The target is the bacillithiol system redox-active protein YtxJ from Bacteroidota, and the binder is a 67-residue minibinder.

Target sequence: MINWIPFNSVEQIHEIQERSKEVPCLIFKHSTSCSISALAKHRLENYWDLDDTQVEVYFLDLLRHRPISNQIAEDYGVWHESPQILLIRDGKCVYHSSHLDITVHNIKEHLEVPMDS
Starting binder, the first parent sequence: SREAFQAFLSLFAAYVEEMSYEQLQALLHKIRREYEQAVARGENEEYIREYEAMMILTERFIERYEQ

The predicted pose of the binder on its target:
């Protein structure tokens, strides 16, 4: 079960960046006017097996908060897409995907990436 | 559940309904690869069924162009 944290203010952009130094933060961009956004949300919720100690999940409503999405795209250097996830670790976007690539497996894979190579 | 799977099918059908022939072909290639990987990882049956359904539906939309 996903504990969605509402992402509804510009001030949360910095808060998420700082929080990501303690626990990975996932930003999910969603538009209710888009069937693929609903599909992505459904697939995440149906197969979700992570808890908030492993990742904190933020819900960004694109119809209400497009300026926040635009600032995130600029700050992290990731072109805006809908739907889209951005995985933030240590203040950096380490993984992003969109549409059908938004899966629990892909998220978990990038939570498990070793930092050395 | 059966309701979750029905919702999935409806959402996916709406997604592919507007796709071009070229987009559907690229999508099918991608879905087949993801299906093989999901099977290899031993994903649960409901998850595997979603990929099977996506392949079938995408193939049917492609066939409408090729007739």
């Amino acid at each position: 079960m996903i504990n969605w944290i509402p992402f509804n203010s510009v001030e949360q952009i910095h808060e998420i960046q700082e929080r990501s130094k303690e626990v990975p933060c996932l930003i999910f961009k969603h538009s209710t006017s888009c069937s693929i956004s609903a599909l992505a949300k459904h697939r995440l919720e149906n197969y979700w097996d992570l808890d908030d100690t492993q990742v904190e999940v933020y819900f960004l409503d694109l119809l209400r908060h497009r300026p926040i999405s635009n600032q995130i795209a600029e700050d992290y250097g990731v072109w805006h897409e809908s739907p889209q996830i951005l995985l933030i670790r240590d203040g950096k976007c380490v993984y992003h995907s969109s549409h059908l690539d938004i899966t629990v497996h892909n998220i978990k894979e990038h939570l498990e990436v070793p930092m050395d190579s | 559940s059966r309701e979750a799977f029905q919702a999935f099918l409806s959402l996916f059908a709406a997604y592919v309904e507007e796709m071009s022939y070229e987009q559907l072909q690229a999508l099918l290639h991608k879905i087949r690869r993801e299906y093989e990987q999901a099977v290899a990882r031993g994903e649960n049956e409901e998850y595997i069924r979603e990929y099977e359904a996506m392949m079938i539906l995408t193939e049917r939309f492609i066939e409408r162009y090729e007739q």

All structures and binding changes described here are computed by a model, not measured.

The first mutant carries A14R, in helix 1 of the binder. In the parent sequence, A14 makes only marginal contact with S35, a residue in a helix of the target. The mutation leaves predicted binding essentially unchanged, so the parent sequence is kept. R14 has no more than the same slight contact with S35. The long, charged side chain finds no partner on the target, which probably explains why it neither helps nor harms.

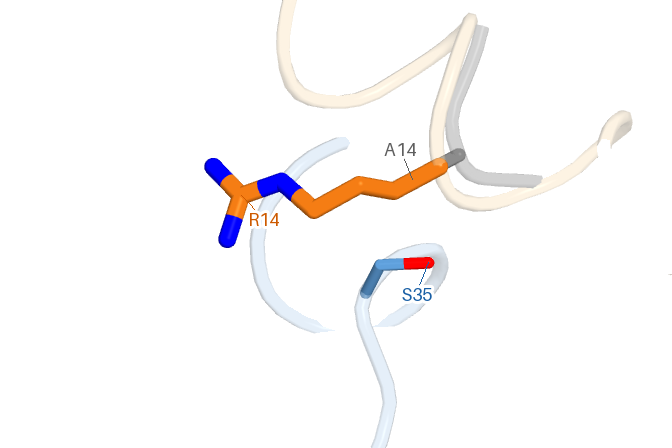
Close-up of A14R, with the old side chain in gray, the new one in orange and target residue S35 in blue. These views use one predicted model apiece and draw its polar contacts as dashes; the discussion ignores those that don't recur across predictions.

The next mutant carries Y15W, one helical turn further along helix 1. Y15 packs against two hydrophobic target residues, I36 in a helix and L100 in a loop. With tryptophan here, predicted binding is stronger, and Y15W is carried forward into the parent sequence. W15 keeps the packing on I36 and L100 and adds H99, while its backbone hydrogen-bonds to S35. The likely reason is size: tryptophan offers a larger aromatic surface to a largely hydrophobic patch.

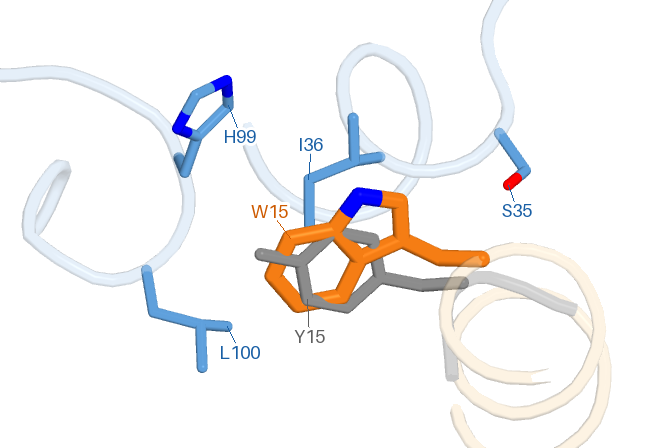
Close-up of Y15W with target residues S35, I36, H99 and L100.

L27F changes helix 2 of the binder, where L27 only grazes target L100. By the model, this mutant is much less likely to bind, and the parent sequence stays as it is. F27 does pack on L100, but binder residues I31 and M54 both lose their packing on that same leucine, and the backbone hydrogen bond from W15 to S35 disappears. The bulkier phenylalanine probably displaces neighbors that already cover L100, so the contact it gains is paid for nearby.

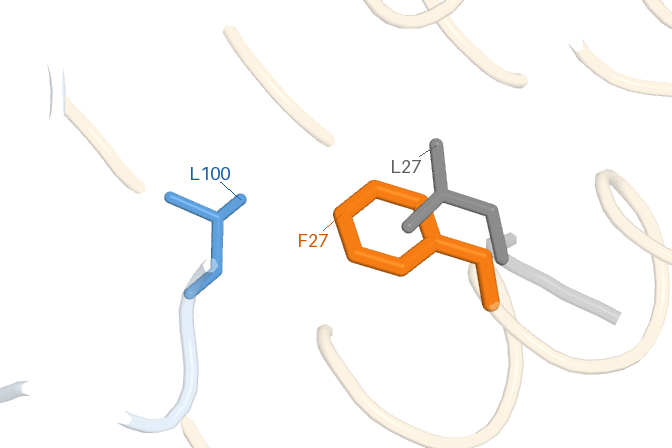
Close-up of L27F with target residue L100.

Y47W falls in helix 3. Both proteins have a tyrosine numbered 47: binder Y47 packs on target Y47 and also hydrogen-bonds to it through its backbone. The mutation is predicted to destabilize the complex, and it is not kept. W47 retains both of those contacts and adds packing on target T103. Elsewhere, however, binder E50 loses its salt bridge with target R43, and binder Y51 no longer packs on R43. The larger ring system may disturb these neighbors, which would outweigh the extra contact.

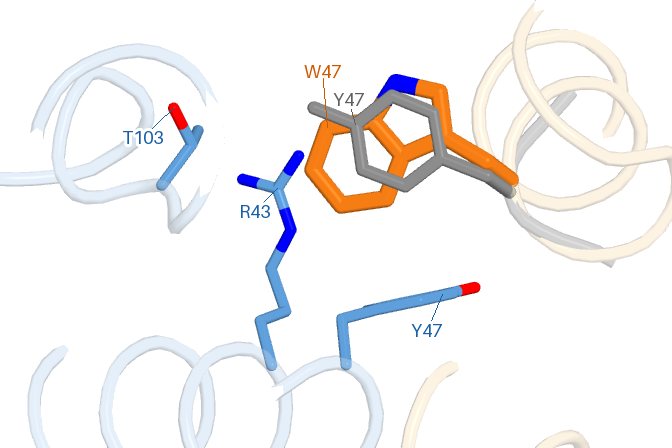
Close-up of Y47W with target residues R43, Y47 and T103.

F12L returns to helix 1. F12 packs on target L39, in the middle of the helical surface that this part of the binder covers. Predicted binding is weaker with leucine, and the parent sequence is unchanged. L12 scarcely reaches L39. Other residues partly compensate: L11 now packs on H42, W15 packs on L39, and E18 hydrogen-bonds to S35. At the same time, I31 loses L100 and Y51 loses its packing on R43. The smaller, non-aromatic side chain probably covers too little of L39.

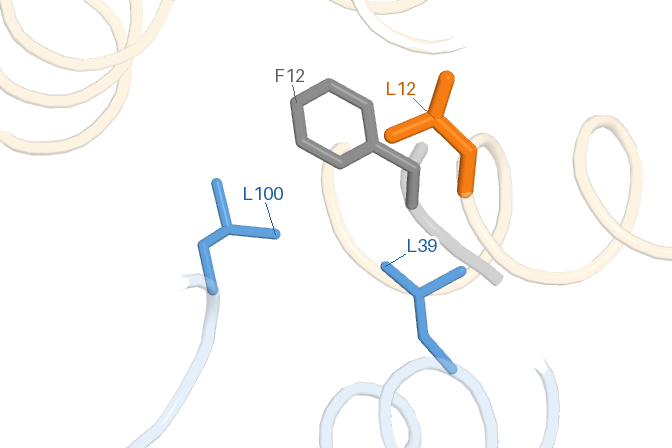
Close-up of F12L with target residues L39 and L100.

A4N sits near the start of helix 1, where A4 makes only slight contact with target H42. Predicted binding is about the same, and the mutation is not carried forward. This is so even though the contacts look richer: N4 packs on H42 and N46, hydrogen-bonds to N46, and makes a backbone hydrogen bond to H42. The only recorded loss is the packing of Y51 on R43. One plausible reading is that a polar side chain gains little here, because it exchanges bonds with water for similar bonds with the target.

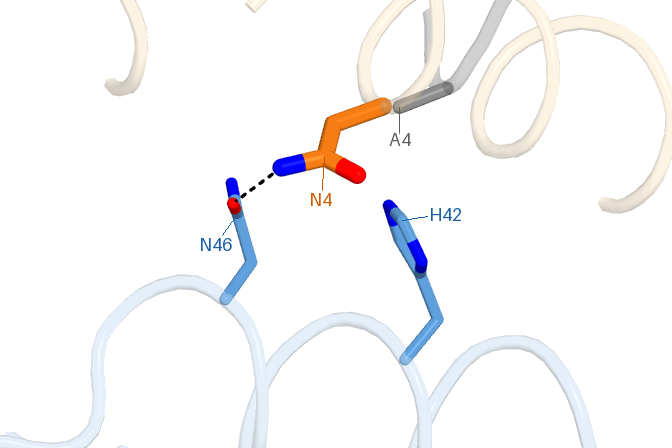
Close-up of A4N with target residues H42 and N46.

E46K reverses a charge in helix 3. E46 hydrogen-bonds to target N46. The mutation is predicted to impair binding severely, and the parent sequence is retained. K46 loses the bond to N46 but packs on target Y47 and hydrogen-bonds to it through its backbone. Away from the site, F12 loses its packing on L39 and Y51 its hydrogen bond to R43, while L11 gains packing on H42. The change from negative to positive charge is the likeliest problem, since target R43 and H42 lie on the same helix as N46.

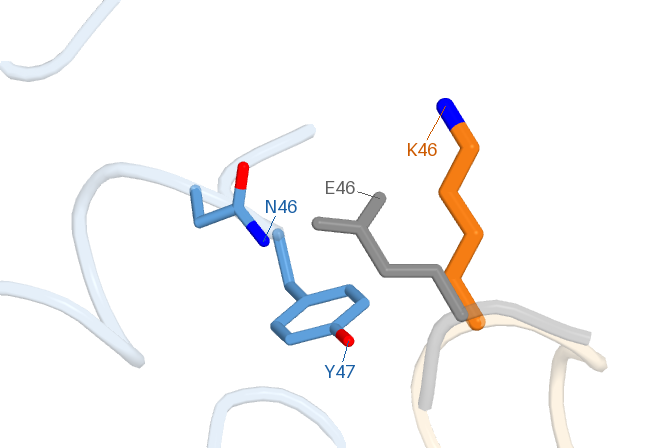
Close-up of E46K with target residues N46 and Y47.

The I31L/Y47H mutant combines a change in helix 2 with one in helix 3. I31 packs on target L100, and binder Y47 packs on target Y47 while bonding to it through its backbone. Together, the mutations make predicted binding much weaker, and neither is kept. L31 hardly meets L100, and H47 still packs on target Y47 but without the backbone bond. Both sites lose something, so the damage cannot be assigned to either mutation alone. Histidine is smaller and more polar than tyrosine, which may contribute.

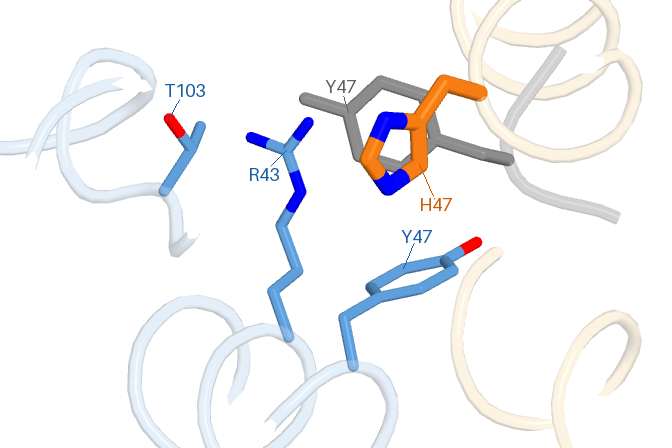
Close-up of Y47H, from the I31L/Y47H mutant, with target residues R43, Y47 and T103.

N44F lies in the loop between helices 2 and 3, where N44 makes only fleeting contact with target Y47. This mutant is much less likely to bind, by the model, and the parent sequence remains in place. F44 gains no real contact of its own. Nearby, E46 loses its hydrogen bond to N46 and binder Y47 loses its backbone bond to target Y47, although binder Y47 now packs on T103. A large hydrophobic residue in place of a polar one may unsettle this loop, but the contacts do not establish that.

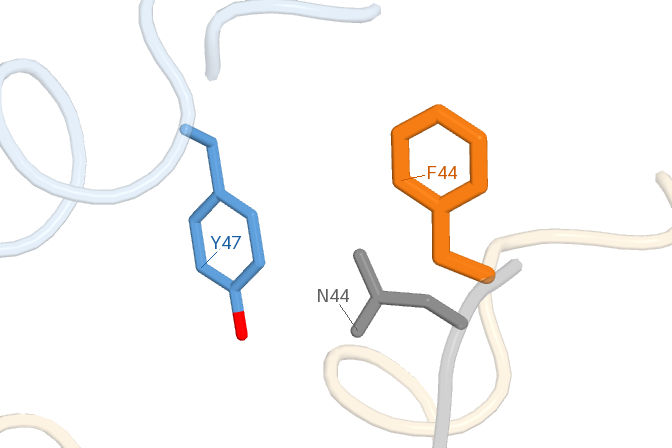
Close-up of N44F with target residue Y47.

Q37R is in helix 2, at a position with no lasting contact with the target. The outcome is neutral: predicted binding barely moves, and the mutation is not adopted. R37 makes no lasting contact either. With neither side chain engaging the target, the added positive charge appears to have little to act on.

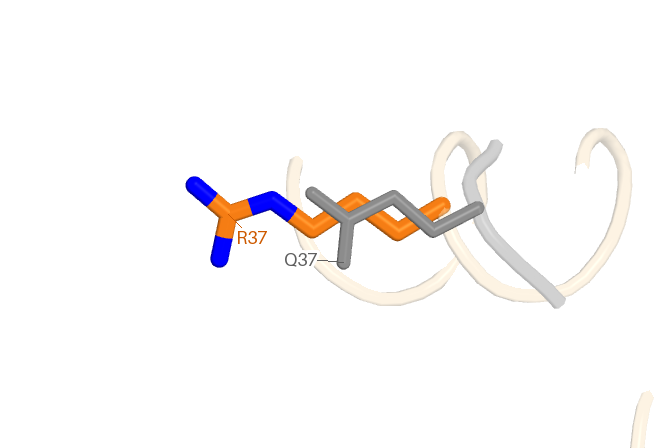
Close-up of Q37R, where no target residue is close enough to be drawn.

Y47R places a charged residue at the helix 3 position where binder Y47 stacks up against target Y47 and bonds to it through its backbone. The mutation is predicted to destabilize the complex strongly, and the parent sequence carries on unchanged. The model finds no placement for this mutant that can be trusted, so no new contacts can be read from it. Losing the aromatic ring is one likely cause. Another is the added positive charge, because R43 is among the target residues close by.

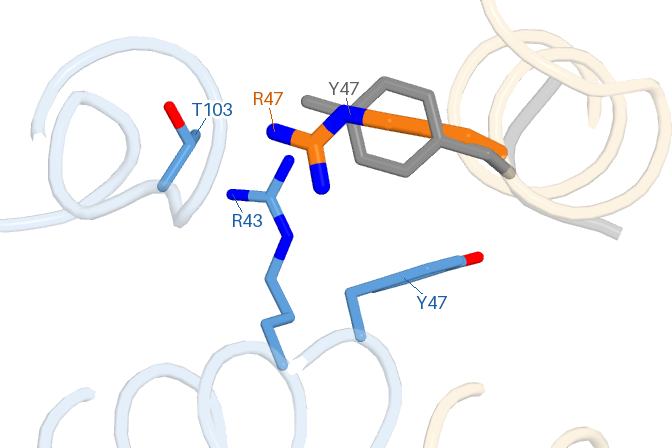
Close-up of Y47R with target residues R43, Y47 and T103.

E50R reverses the charge one turn further along helix 3. E50 is a busy residue: it forms a salt bridge with target R43, and it hydrogen-bonds to and packs on target Y47. Predicted binding is far weaker with arginine, and E50 is kept. Again the model gives no dependable arrangement of the two proteins, so there are no new contacts to describe. The likely reason is electrostatic, as an attraction between opposite charges becomes a repulsion between two arginines.

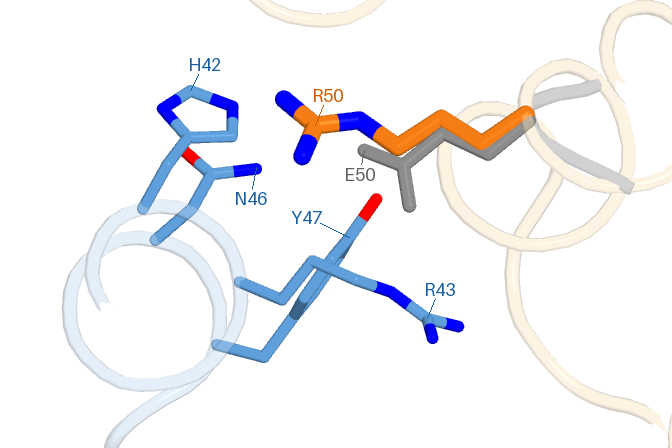
Close-up of E50R, laid onto the earlier design's pose, with target residues H42, R43, N46 and Y47.

The L11F/R41F mutant changes helix 1 and helix 2 together. L11 packs on target S35, A38 and L39 and makes a backbone hydrogen bond to S35, while R41 packs on and hydrogen-bonds to target H105. The pair is predicted to impair binding greatly, and the parent sequence keeps both original residues. F11 still packs on A38 and L39 but loses S35, and F41 has only a faint contact with H105. Phenylalanine cannot replace arginine's polar bond, but from this mutant alone the two effects cannot be separated.

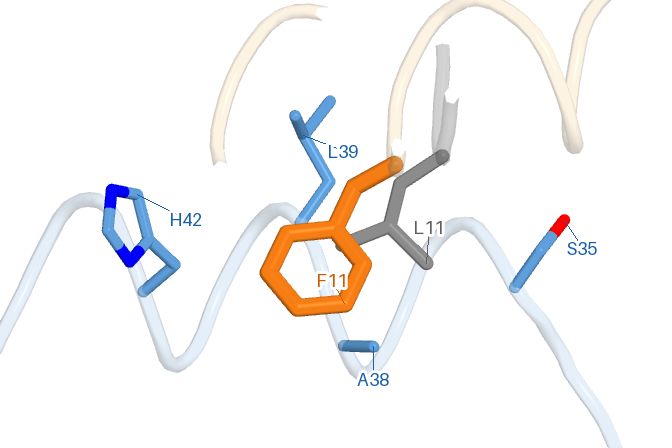
Close-up of L11F, from the L11F/R41F mutant, with target residues S35, A38, L39 and H42.

M54L is a conservative change in helix 3, where M54 packs on target L100. Even so, predicted binding is much weaker, and methionine stays in the parent sequence. L54 hardly touches L100. Leucine is shorter than methionine and probably does not reach far enough, although the loss of one hydrophobic contact seems a thin explanation for so large an effect.

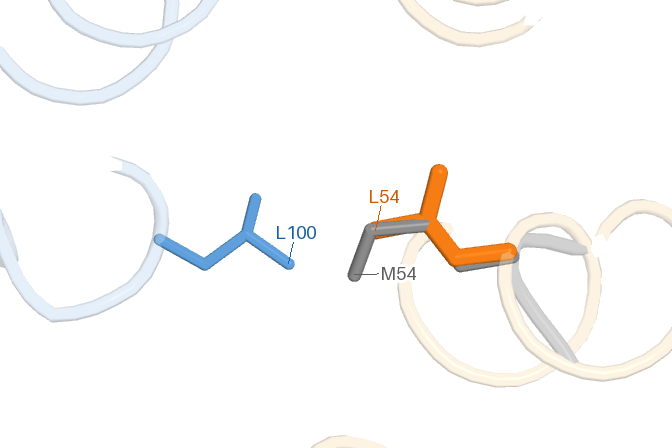
Close-up of M54L with target residue L100.

L11F is now tested without R41F. As before, L11 packs on S35, A38 and L39 and bonds to S35 through its backbone. The single mutation makes predicted binding weaker, and it is not kept. F11 packs on A38, L39 and H42 but gives up S35. The bulkier ring probably fits less well against this small-residue stretch of the target. The drop is smaller than for the L11F/R41F pair, which suggests that R41F does further harm when added to L11F.

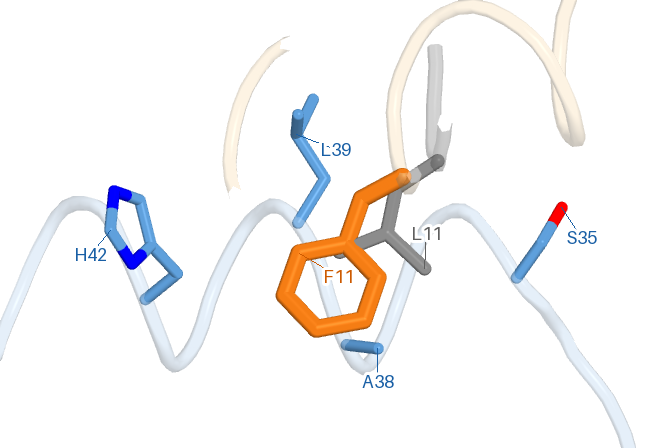
Close-up of L11F alone with target residues S35, A38, L39 and H42.

A7K lies on helix 1, one turn after A4. A7 has no lasting contact with the target. The mutation is predicted to stabilize the complex, and K7 joins the parent sequence. Its side chain packs on target H42. Lysine has a long hydrocarbon stretch that can cover part of the histidine while its charged end stays in water, which is a reasonable explanation for the gain.

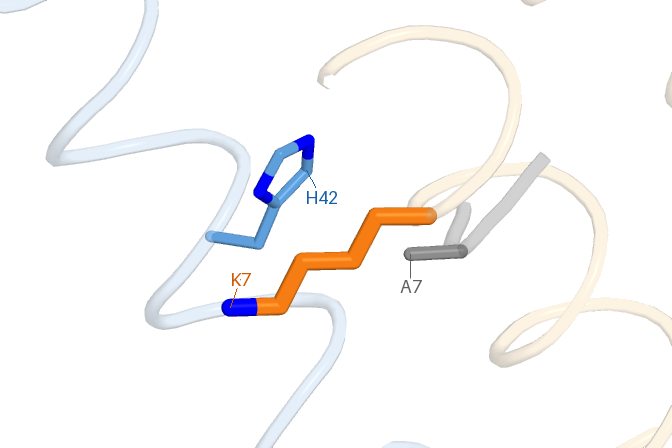
Close-up of A7K with target residue H42.

The E34L/E46S mutant pairs a change in helix 2 with one in helix 3. E34 sits near target D101, so two negative charges face each other, while E46 hydrogen-bonds to target N46 and packs on target Y47. Predicted binding is stronger, and both mutations enter the parent sequence. L34 packs on L100, and S46 packs on target Y47 and bonds to it through its backbone. R41 also gains a hydrogen bond to N106, and E18 one to S35. Removing the repulsion at D101 is a likely benefit, but the two mutations are not tested apart.

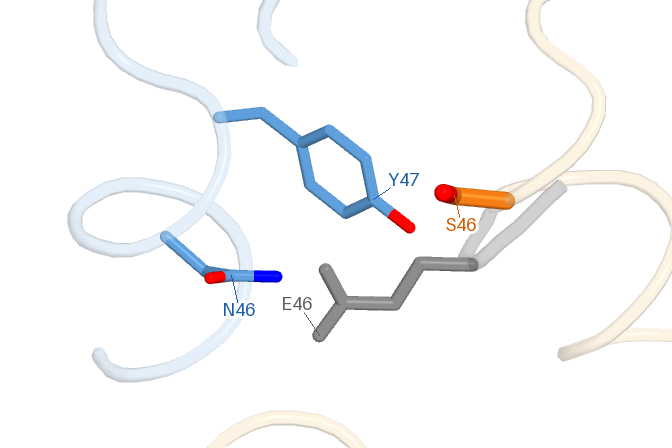
Close-up of E46S, from the E34L/E46S mutant, with target residues N46 and Y47.

This last parent sequence is the best design overall. It differs from the starting binder by Y15W, A7K, E34L and E46S, and its predicted binding is far stronger.

Final binder: SREAFQKFLSLFAAWVEEMSYEQLQALLHKIRRLYEQAVARGENESYIREYEAMMILTERFIERYEQ

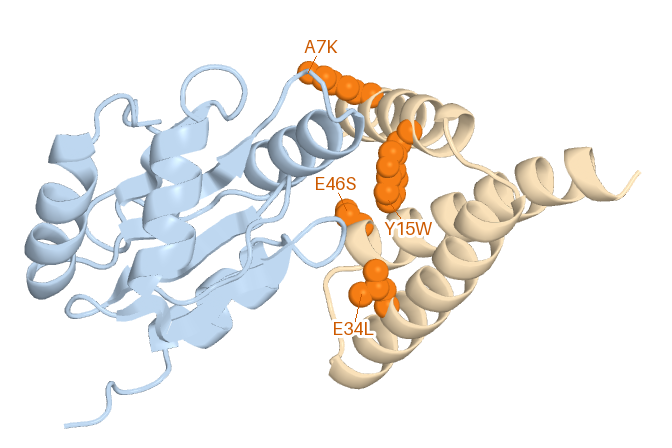
The whole final complex, with the target in pale blue, the binder in pale orange and the side chains that differ from the start shown as orange spheres.

For this target, the predictions favor a binder that covers a hydrophobic strip with well-fitted nonpolar side chains and surrounds it with matched charges. On helix 1, F12 should stay aromatic to cover L39, and L11 is better as leucine than as phenylalanine. Position 15 favors tryptophan against I36 and L100. Position 7 suits a long side chain such as lysine, which can lie along H42, whereas a polar residue at position 4 adds contacts without a predicted gain.

Around L100, M54 is preferred to the shorter leucine, and L27 to the bulkier phenylalanine. Leucine at position 34 appears in the best design and avoids placing a negative charge beside D101, though its benefit is not separated from that of E46S. K30, never varied, supplies the opposite charge to D101.

On helix 3, binder Y47 is best left as tyrosine: tryptophan weakens predicted binding, arginine does so severely, and histidine fares badly in a pair with I31L. E50 should remain acidic to face R43. Position 46 accepts serine alongside E34L but not lysine. Those two residues make the same recorded contacts with target Y47, so charge, rather than contact, is the likelier difference.

The main things to avoid are added positive charge near R43, a bulky hydrophobic residue in the loop at position 44, and large rings where a neighbor already fills the space. R41 is best kept for its polar contacts with H105 and N106. Changes that never reach the target, such as A14R and Q37R, offer little by these predictions, and new contacts are worth having only if the established ones survive.